The target is a GTP-binding protein from Betaproteobacteria, or possibly one domain of it. Its site spans two helical stretches and the loop between them, with hydrophobic side chains set among charged, mostly acidic ones.

Target sequence: MQVEHHELHREFPEYLEVMQALRKTDSSFSKIFDEYDSLTSEVERLEEEDIPVDDFTIEEMKKVRVLLKDKVYQILVAHKDSN

Starting antibody Fv: VH: EVQLVQSGAEVKKPGESLKISCKGSGYSLISFFNAWVRQMPGKGLEWMGMILPEFNDARYSPSFQGQVTISADKSITTAYLQWSSLKASDTAMYYCARTYLPLFDPNLYWGQGTLVTVSS VL: DIVMTQTPLSSPVTLGQPASISCRSSQSPSPSKRALLLSWLQQRPGQPPRLLIYKASKLASGVPDRFSGSGAGTDFTLKISRVEAEDVGVYYCMQNFGSHATFGGGTKVEIK

Here is the predicted structure of the unmutated complex.
Amino acid sequence: MQVEHHELHREFPEYLEVMQALRKTDSSFSKIFDEYDSLTSEVERLEEEDIPVDDFTIEEMKKVRVLLKDKVYQILVAHKDSN
Amino acid sequence: EVQLVQSGAEVKKPGESLKISCKGSGYSLISFFNAWVRQMPGKGLEWMGMILPEFNDARYSPSFQGQVTISADKSITTAYLQWSSLKASDTAMYYCARTYLPLFDPNLYWGQGTLVTVSS
Amino acid sequence: DIVMTQTPLSSPVTLGQPASISCRSSQSPSPSKRALLLSWLQQRPGQPPRLLIYKASKLASGVPDRFSGSGAGTDFTLKISRVEAEDVGVYYCMQNFGSHATFGGGTKVEIK
């Protein structure tokens, strides 16, 4: 099973500096960022180690990862546009 | 800090409907599953089902499929357990539990319980 | 359904002495991977359950180190090195590697 890497710096390389700044200054953003990292690490570990988790659970985790990524993107775009 | 507060105890008759609630605070609902657990008087714990409130995706234990409905209202951080027609055998303590990611992390939180008594 | 079998059903213990609780899952294989989805809960009299151990061996926040968990594959153990009065209650193992979570039947720890 191939594992794709979904780290936010790879997803949004053009926003790297904005992400770094927001992680230091915005606790709400930092929380969402950390939730994404934690969830992504678990999904990648499950797939890389072929851990026997049922399909419903892994699919729900992936859906949450996509939602968190979208929230990060919305915040990054809003911050960059206002600055 | 994560806090789960359940609705108060209920005394009901067979055939009546009931909806009990579990309100959470101190966390993001996006990453949390809400589970319901039954404990019949003097018995152990039984996992009933879970929901991811963000997508309103519920999954049930086979023993509870079709017997109860699990739902959520993410706008008020609340999950629900409901019966359309209660039976005397539904008399039990009902706990909500929430976990960050499906049981991989140390943050498994429990509500205080809701006692449901169903008798003639 | 993955059946979790706990032994003993009751464990009367003298204060300060150890207690050991076993949990066996009905489903094999992949011993090291199964440990990642095994938890232990404590339910004190009149209280909701609380998490003691996750990932088979890791202590939850605020849990004293007299509690320990071990095991792999289908066989898991919870130990209390020196039982204290506050440890009275029922202990459950819980798995979430099947299609739905299941609990062991519980083990009552009591002071004799």

All structures and effects on binding described here come from computation, not experiment. Binder residues carry H: or L: for the heavy or light chain, and target residues have no prefix. Numbering is sequential along each chain, not by an antibody scheme. Each mutant is compared with the parent, the best design so far.

Incorporating L:p.Pro29Arg is predicted to boost affinity. Neither residue at this CDR-L1 position touches the target steadily. Elsewhere, H:Ser31 gains contact with Val64, and L:Ser99 with Asp54 and Phe56, while H:Phe55 leaves Leu67 and H:Arg59 loses its salt bridge to Asp54. Removing proline may let the loops settle differently, but no direct contact explains the gain. This mutant becomes the parent.

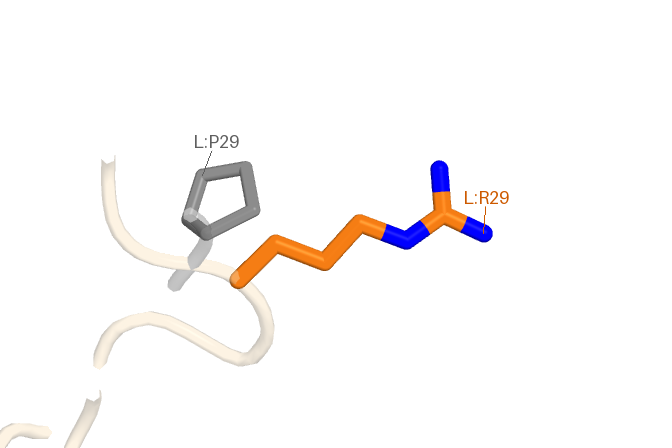
L:p.Pro29Arg, with the old binder laid onto the new pose, the old side chain gray and the new orange; target residues, blue in close-ups, are too distant to appear. Throughout, dashed lines are the polar contacts of just the one model drawn; a bond that most other predictions lack is treated as absent in the text.

If the binder undergoes H:p.Leu29Ser/H:p.Ser31Ala, the complex is expected to form about as readily. In CDR-H1, H:Ser29 only grazes Glu35, where leucine rests, and H:Ala31 lacks the serine's contact with Val64. Neither contact seems essential, and the parent stays.

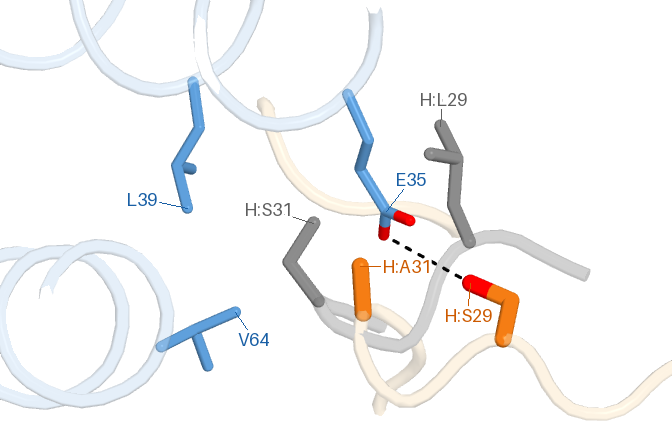
H:p.Leu29Ser/H:p.Ser31Ala with Glu35, Leu39 and Val64.

The H:p.Leu103Arg mutant is predicted to bind far worse. In the parent, this CDR-H3 leucine hydrogen-bonds to Glu42 through its backbone. The mutant cannot be placed reliably on the target, so its contacts are unknown, but a nearby glutamate is apparently not enough to make arginine welcome.

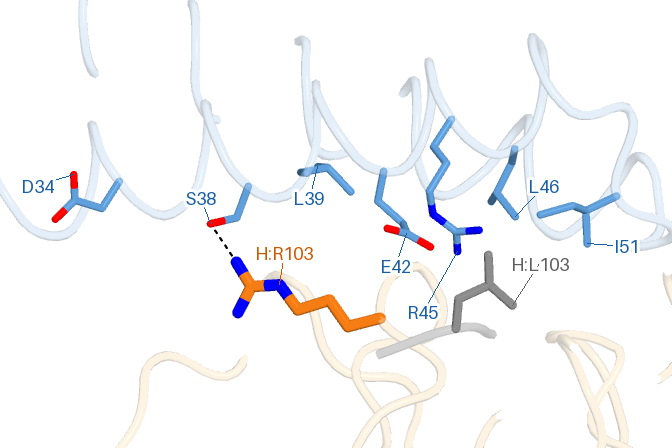
H:p.Leu103Arg with target residues including Glu42, Arg45 and Leu46.

The computed effect of H:p.Phe55Asp on binding is negative. The CDR-H2 ring lies against Lys63 and Val64. Aspartate trades that packing for a salt bridge to Lys63 and sits near the like-charged Glu60, while H:Asp57 loses its own bridge to Lys63. The edit seems merely to relocate a salt bridge, at the price of hydrophobic contact and added repulsion.

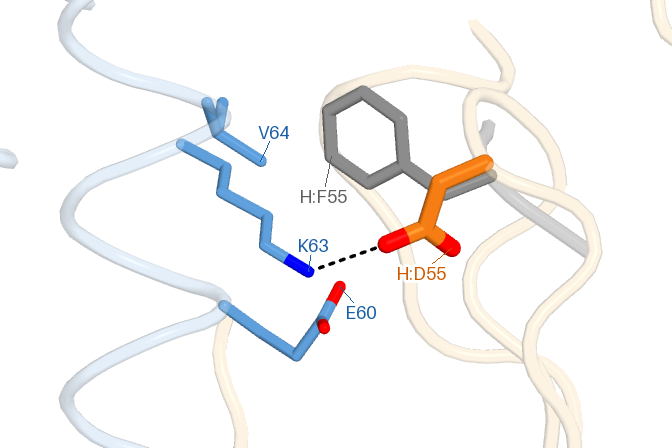
H:p.Phe55Asp with Glu60, Lys63 and Val64.

Incorporating H:p.Arg59Phe/H:p.Leu103Asp is predicted to reduce affinity sharply. The parent's H:Arg59, in CDR-H2, leans on Phe56, and the H:Leu103 backbone bonds to Glu42. No dependable pose emerges for the mutant. Aspartate could repel Glu42, but the two edits cannot be judged separately.

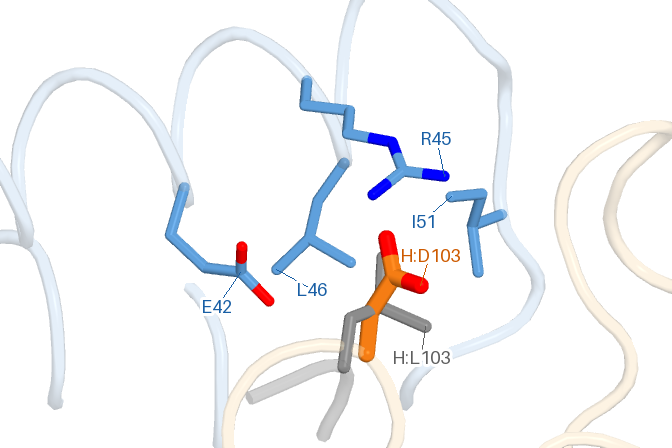
H:p.Leu103Asp, laid onto the parent's pose, with Glu42, Arg45, Leu46 and Ile51.

If the binder undergoes H:p.Phe55Arg, the complex is expected to form less readily. Arginine keeps contact with Lys63 and Val64 and adds a salt bridge to Glu60, but brings positive charge beside Lys63. The bridge from H:Asp57 to Lys63 again disappears. With opposite charges adjacent on the target, either charge at H:55 meets a repelling neighbor, which may be why the neutral ring does better.

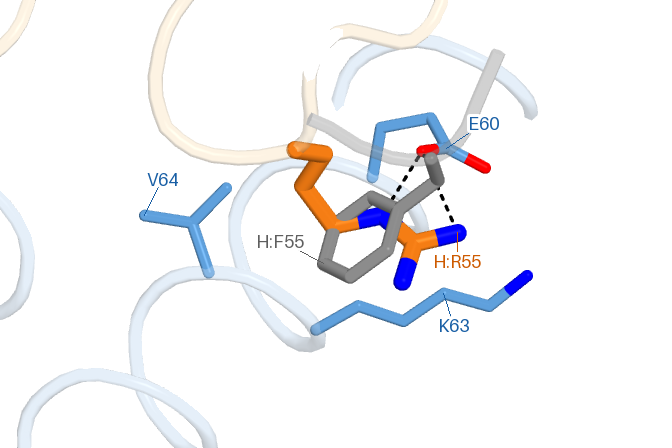
H:p.Phe55Arg with Glu60, Lys63 and Val64.

The H:p.Leu52Arg/H:p.Phe55Lys mutant is predicted to bind far worse. In the parent, H:Leu52 touches Glu60 and H:Phe55 covers Lys63 and Val64. The mutant's placement is too uncertain to read. Two positive charges may be poor substitutes for this hydrophobic CDR-H2 surface, though neither edit is tested alone.

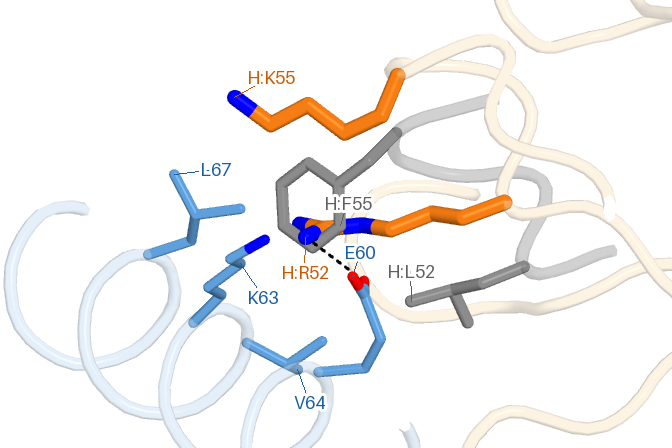
H:p.Leu52Arg/H:p.Phe55Lys with Glu60, Lys63, Val64 and Leu67.

The modelled effect of H:p.Ser31Asn on binding is negative. Serine sits against Val64, whereas asparagine only brushes Val64 and Glu35, and L:Leu37 loses contact with Val53. Since alanine is tolerated here within a double edit, the position probably prefers a small residue.

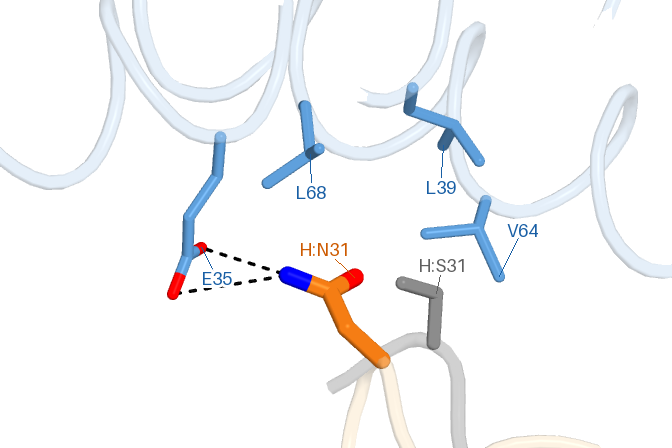
H:p.Ser31Asn with Glu35, Leu39, Val64 and Leu68.

Incorporating H:p.Ile30Met is predicted to reduce affinity. This CDR-H1 isoleucine packs against Leu67, while methionine finds no lasting contact, and H:Ser31 slips off Val64. Both side chains are hydrophobic, so the branched, less flexible shape is probably what matters.

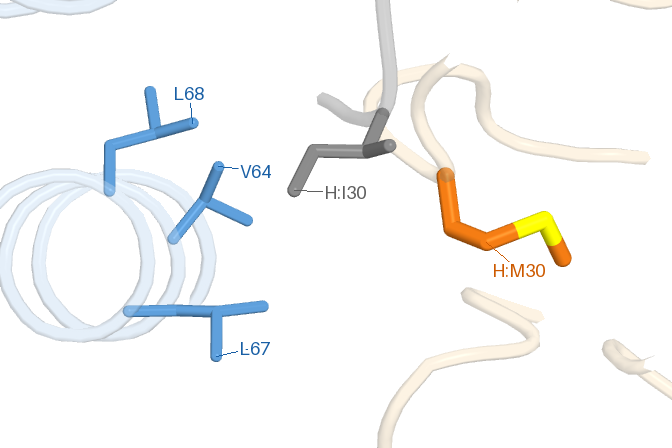
H:p.Ile30Met with Val64, Leu67 and Leu68.

If the binder undergoes L:p.Phe97Tyr/L:p.Gly98Arg, the complex is expected to form far less readily. In the parent's CDR-L3, L:Phe97 shares a backbone-to-backbone hydrogen bond with Asp54, and L:Gly98 skims Val53, Asp54 and Thr57. The mutant has no trustworthy pose. Replacing glycine could crowd the site or reshape the loop, but the tyrosine may also contribute.

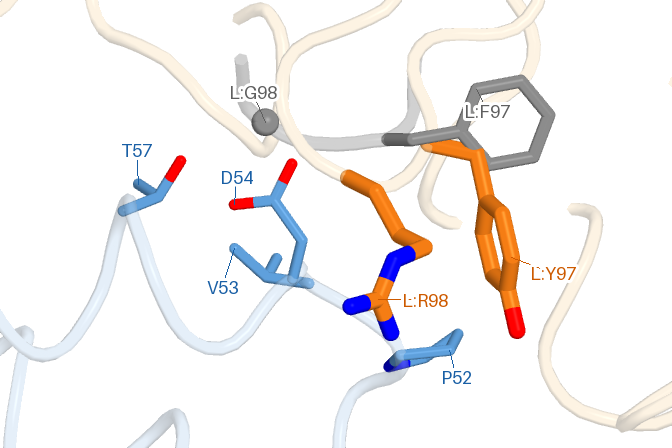
L:p.Phe97Tyr/L:p.Gly98Arg, laid onto the parent's pose, with Pro52, Val53, Asp54 and Thr57.

The H:p.Phe32Tyr/H:p.Pro102Ile mutant is predicted to bind better. Neither ring at H:32 in CDR-H1 holds a target contact. In CDR-H3, proline only grazes Glu42 and Met61, whereas isoleucine packs against Ser38. H:Ser31 leaves Val64, and Glu35 gains hydrogen bonds from that serine's side chain and from the backbones of H:Ile30 and H:Ser31. The pair appears to seat both loops more closely on this helix, though neither edit can be credited alone. This mutant becomes the parent.

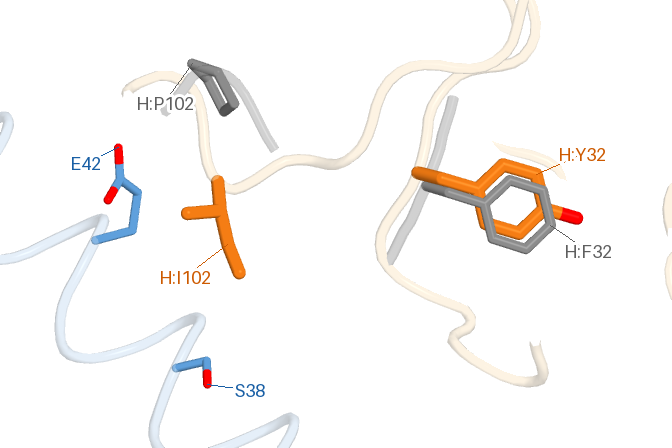
H:p.Phe32Tyr/H:p.Pro102Ile, with the old binder laid onto the new pose, beside Ser38 and Glu42.

The computed effect of H:p.Met50Ala on binding is strongly negative. The CDR-H2 methionine lies against Phe56, and alanine makes no steady contact. The short side chain probably leaves a gap beside the aromatic ring, suggesting that this packing matters greatly.

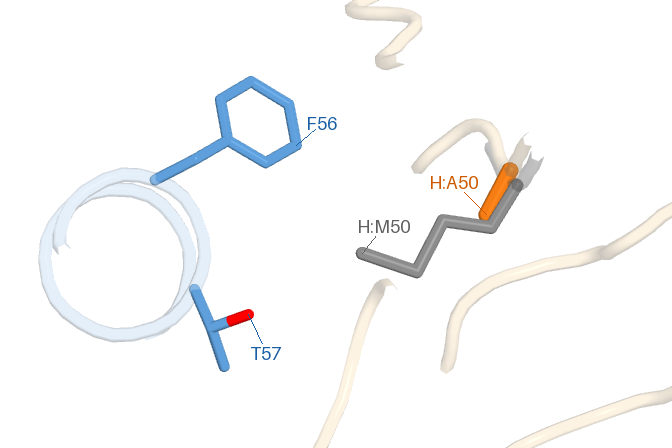
H:p.Met50Ala with Phe56 and Thr57.

Incorporating H:p.Asp57Phe/H:p.Phe104Arg is predicted to reduce affinity sharply. H:Asp57 in CDR-H2 pairs with Lys63 despite lying near Glu60. H:Phe104 in CDR-H3 nestles among Glu42, Arg45, Leu46 and Ile51, its backbone bonded to Glu42. The mutant cannot be positioned with confidence. Losing the salt bridge, replacing the ring with a positive charge near Arg45, or both could be responsible.

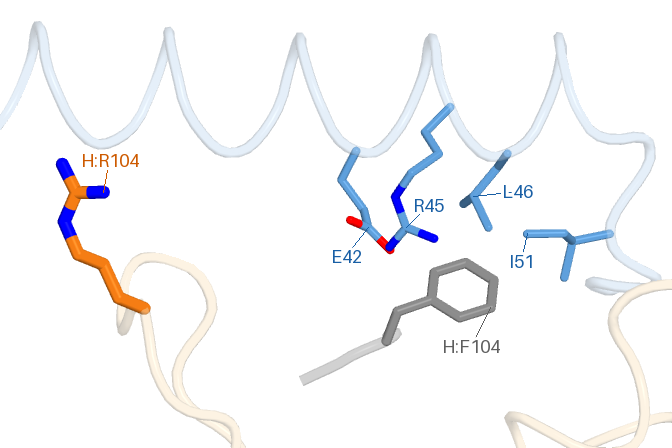
H:p.Phe104Arg, laid onto the parent's pose, with Glu42, Arg45, Leu46 and Ile51.

If the binder undergoes H:p.Leu29Val, the complex is expected to form about as readily. Valine rests on Glu35 as leucine does, so the extra length seems unnecessary. The parent is retained.

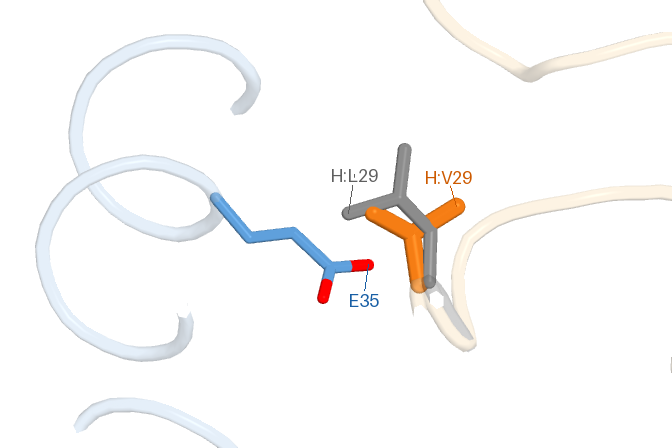
H:p.Leu29Val with Glu35.

The H:p.Phe33Tyr mutant is predicted to bind far worse. This CDR-H1 phenylalanine fits against Phe56, Thr57 and Glu60, which tyrosine hardly reaches, and H:Leu52 loses Val64. There is probably no room for the added hydroxyl, and new contacts elsewhere with Leu46 and Ile51 do not compensate.

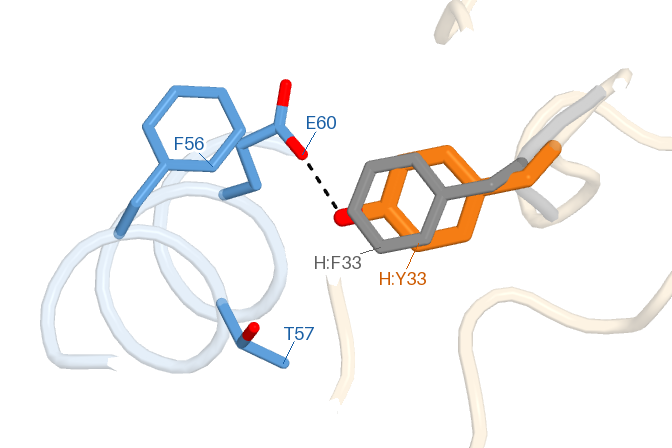
H:p.Phe33Tyr with Phe56, Thr57 and Glu60.

The modelled effect of H:p.Leu29Ser/H:p.Leu103Pro on binding is negative. Serine replaces packing against Glu35 with a hydrogen bond. Proline keeps the leucine's contact with Val53 and adds Leu46, but the backbone bond to Glu42 is lost, and H:Phe33 leaves Phe56. Proline has no amide hydrogen to donate, a plausible cause that this double edit does not isolate.

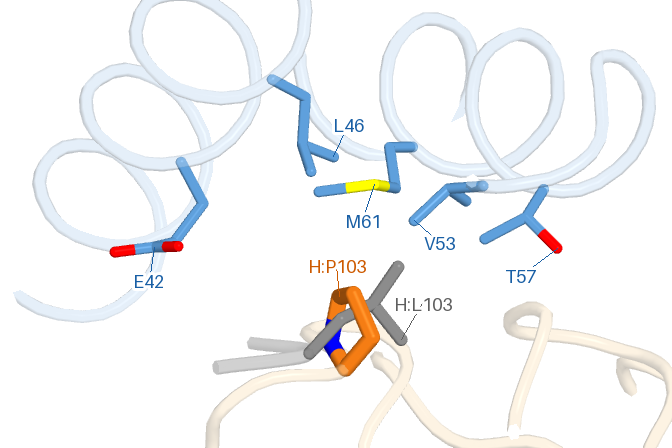
H:p.Leu103Pro with Glu42, Leu46, Val53, Thr57 and Met61.

Incorporating H:p.Leu103Arg into the current parent is predicted to reduce affinity sharply. Leucine engages Glu42 and Val53, while arginine holds no steady contact. CDR-H1 also loses packing against Glu35, Phe56 and Val64, suggesting that the long, charged side chain disturbs the fit well beyond its own loop.

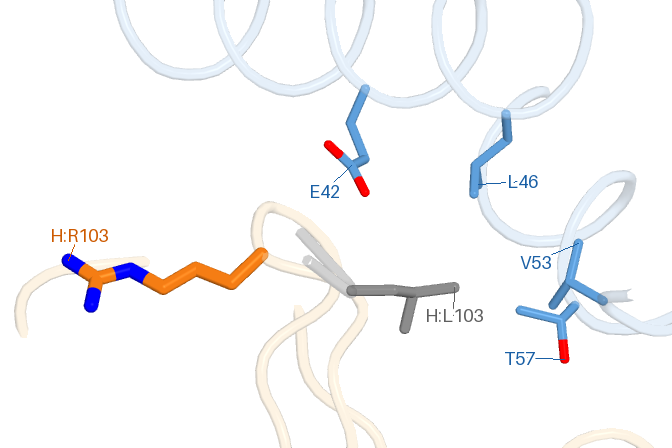
H:p.Leu103Arg with Glu42, Leu46, Val53 and Thr57.

The best design overall carries L:p.Pro29Arg/H:p.Phe32Tyr/H:p.Pro102Ile. It is predicted to bind far better than the starting Fv, with moderate confidence in the modelled interface.

Final sequence: VH: EVQLVQSGAEVKKPGESLKISCKGSGYSLISYFNAWVRQMPGKGLEWMGMILPEFNDARYSPSFQGQVTISADKSITTAYLQWSSLKASDTAMYYCARTYLILFDPNLYWGQGTLVTVSS VL: DIVMTQTPLSSPVTLGQPASISCRSSQSRSPSKRALLLSWLQQRPGQPPRLLIYKASKLASGVPDRFSGSGAGTDFTLKISRVEAEDVGVYYCMQNFGSHATFGGGTKVEIK

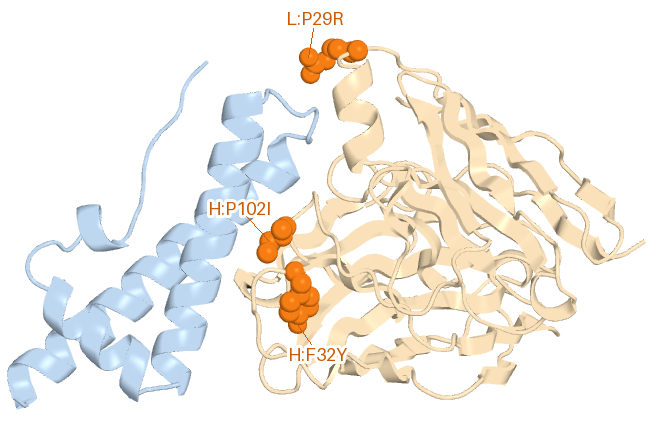
The final complex, with the target pale blue, the binder pale orange and side chains that differ from the start as orange spheres.

The predictions favor a binder that covers this charged site with closely fitted hydrophobic side chains, mostly from the heavy chain. Single edits support an unsubstituted ring at H:Phe33 and the reach of H:Met50, both against Phe56, along with branched H:Ile30 at Leu67, neutral H:Phe55 across Lys63 and Val64, and H:Leu103 by Val53. Evidence for H:Ile102 at Ser38, aromatic H:Phe104 by Leu46 and Ile51, acidic H:Asp57 at Lys63 and a small L:Gly98 comes only from paired edits.

The favored design also offers backbone hydrogen bonds to Glu35 from H:Ile30 and a small H:Ser31, and to Glu42 from H:Leu103 and H:Phe104. L:Arg29 appears to help indirectly, while H:29 tolerates a smaller residue. The predictions argue against adding charge at H:55 or H:103 just because an opposite charge lies nearby, against enlarging H:31 or H:33, and against shortening H:50 to alanine or giving up a backbone bond to Glu42.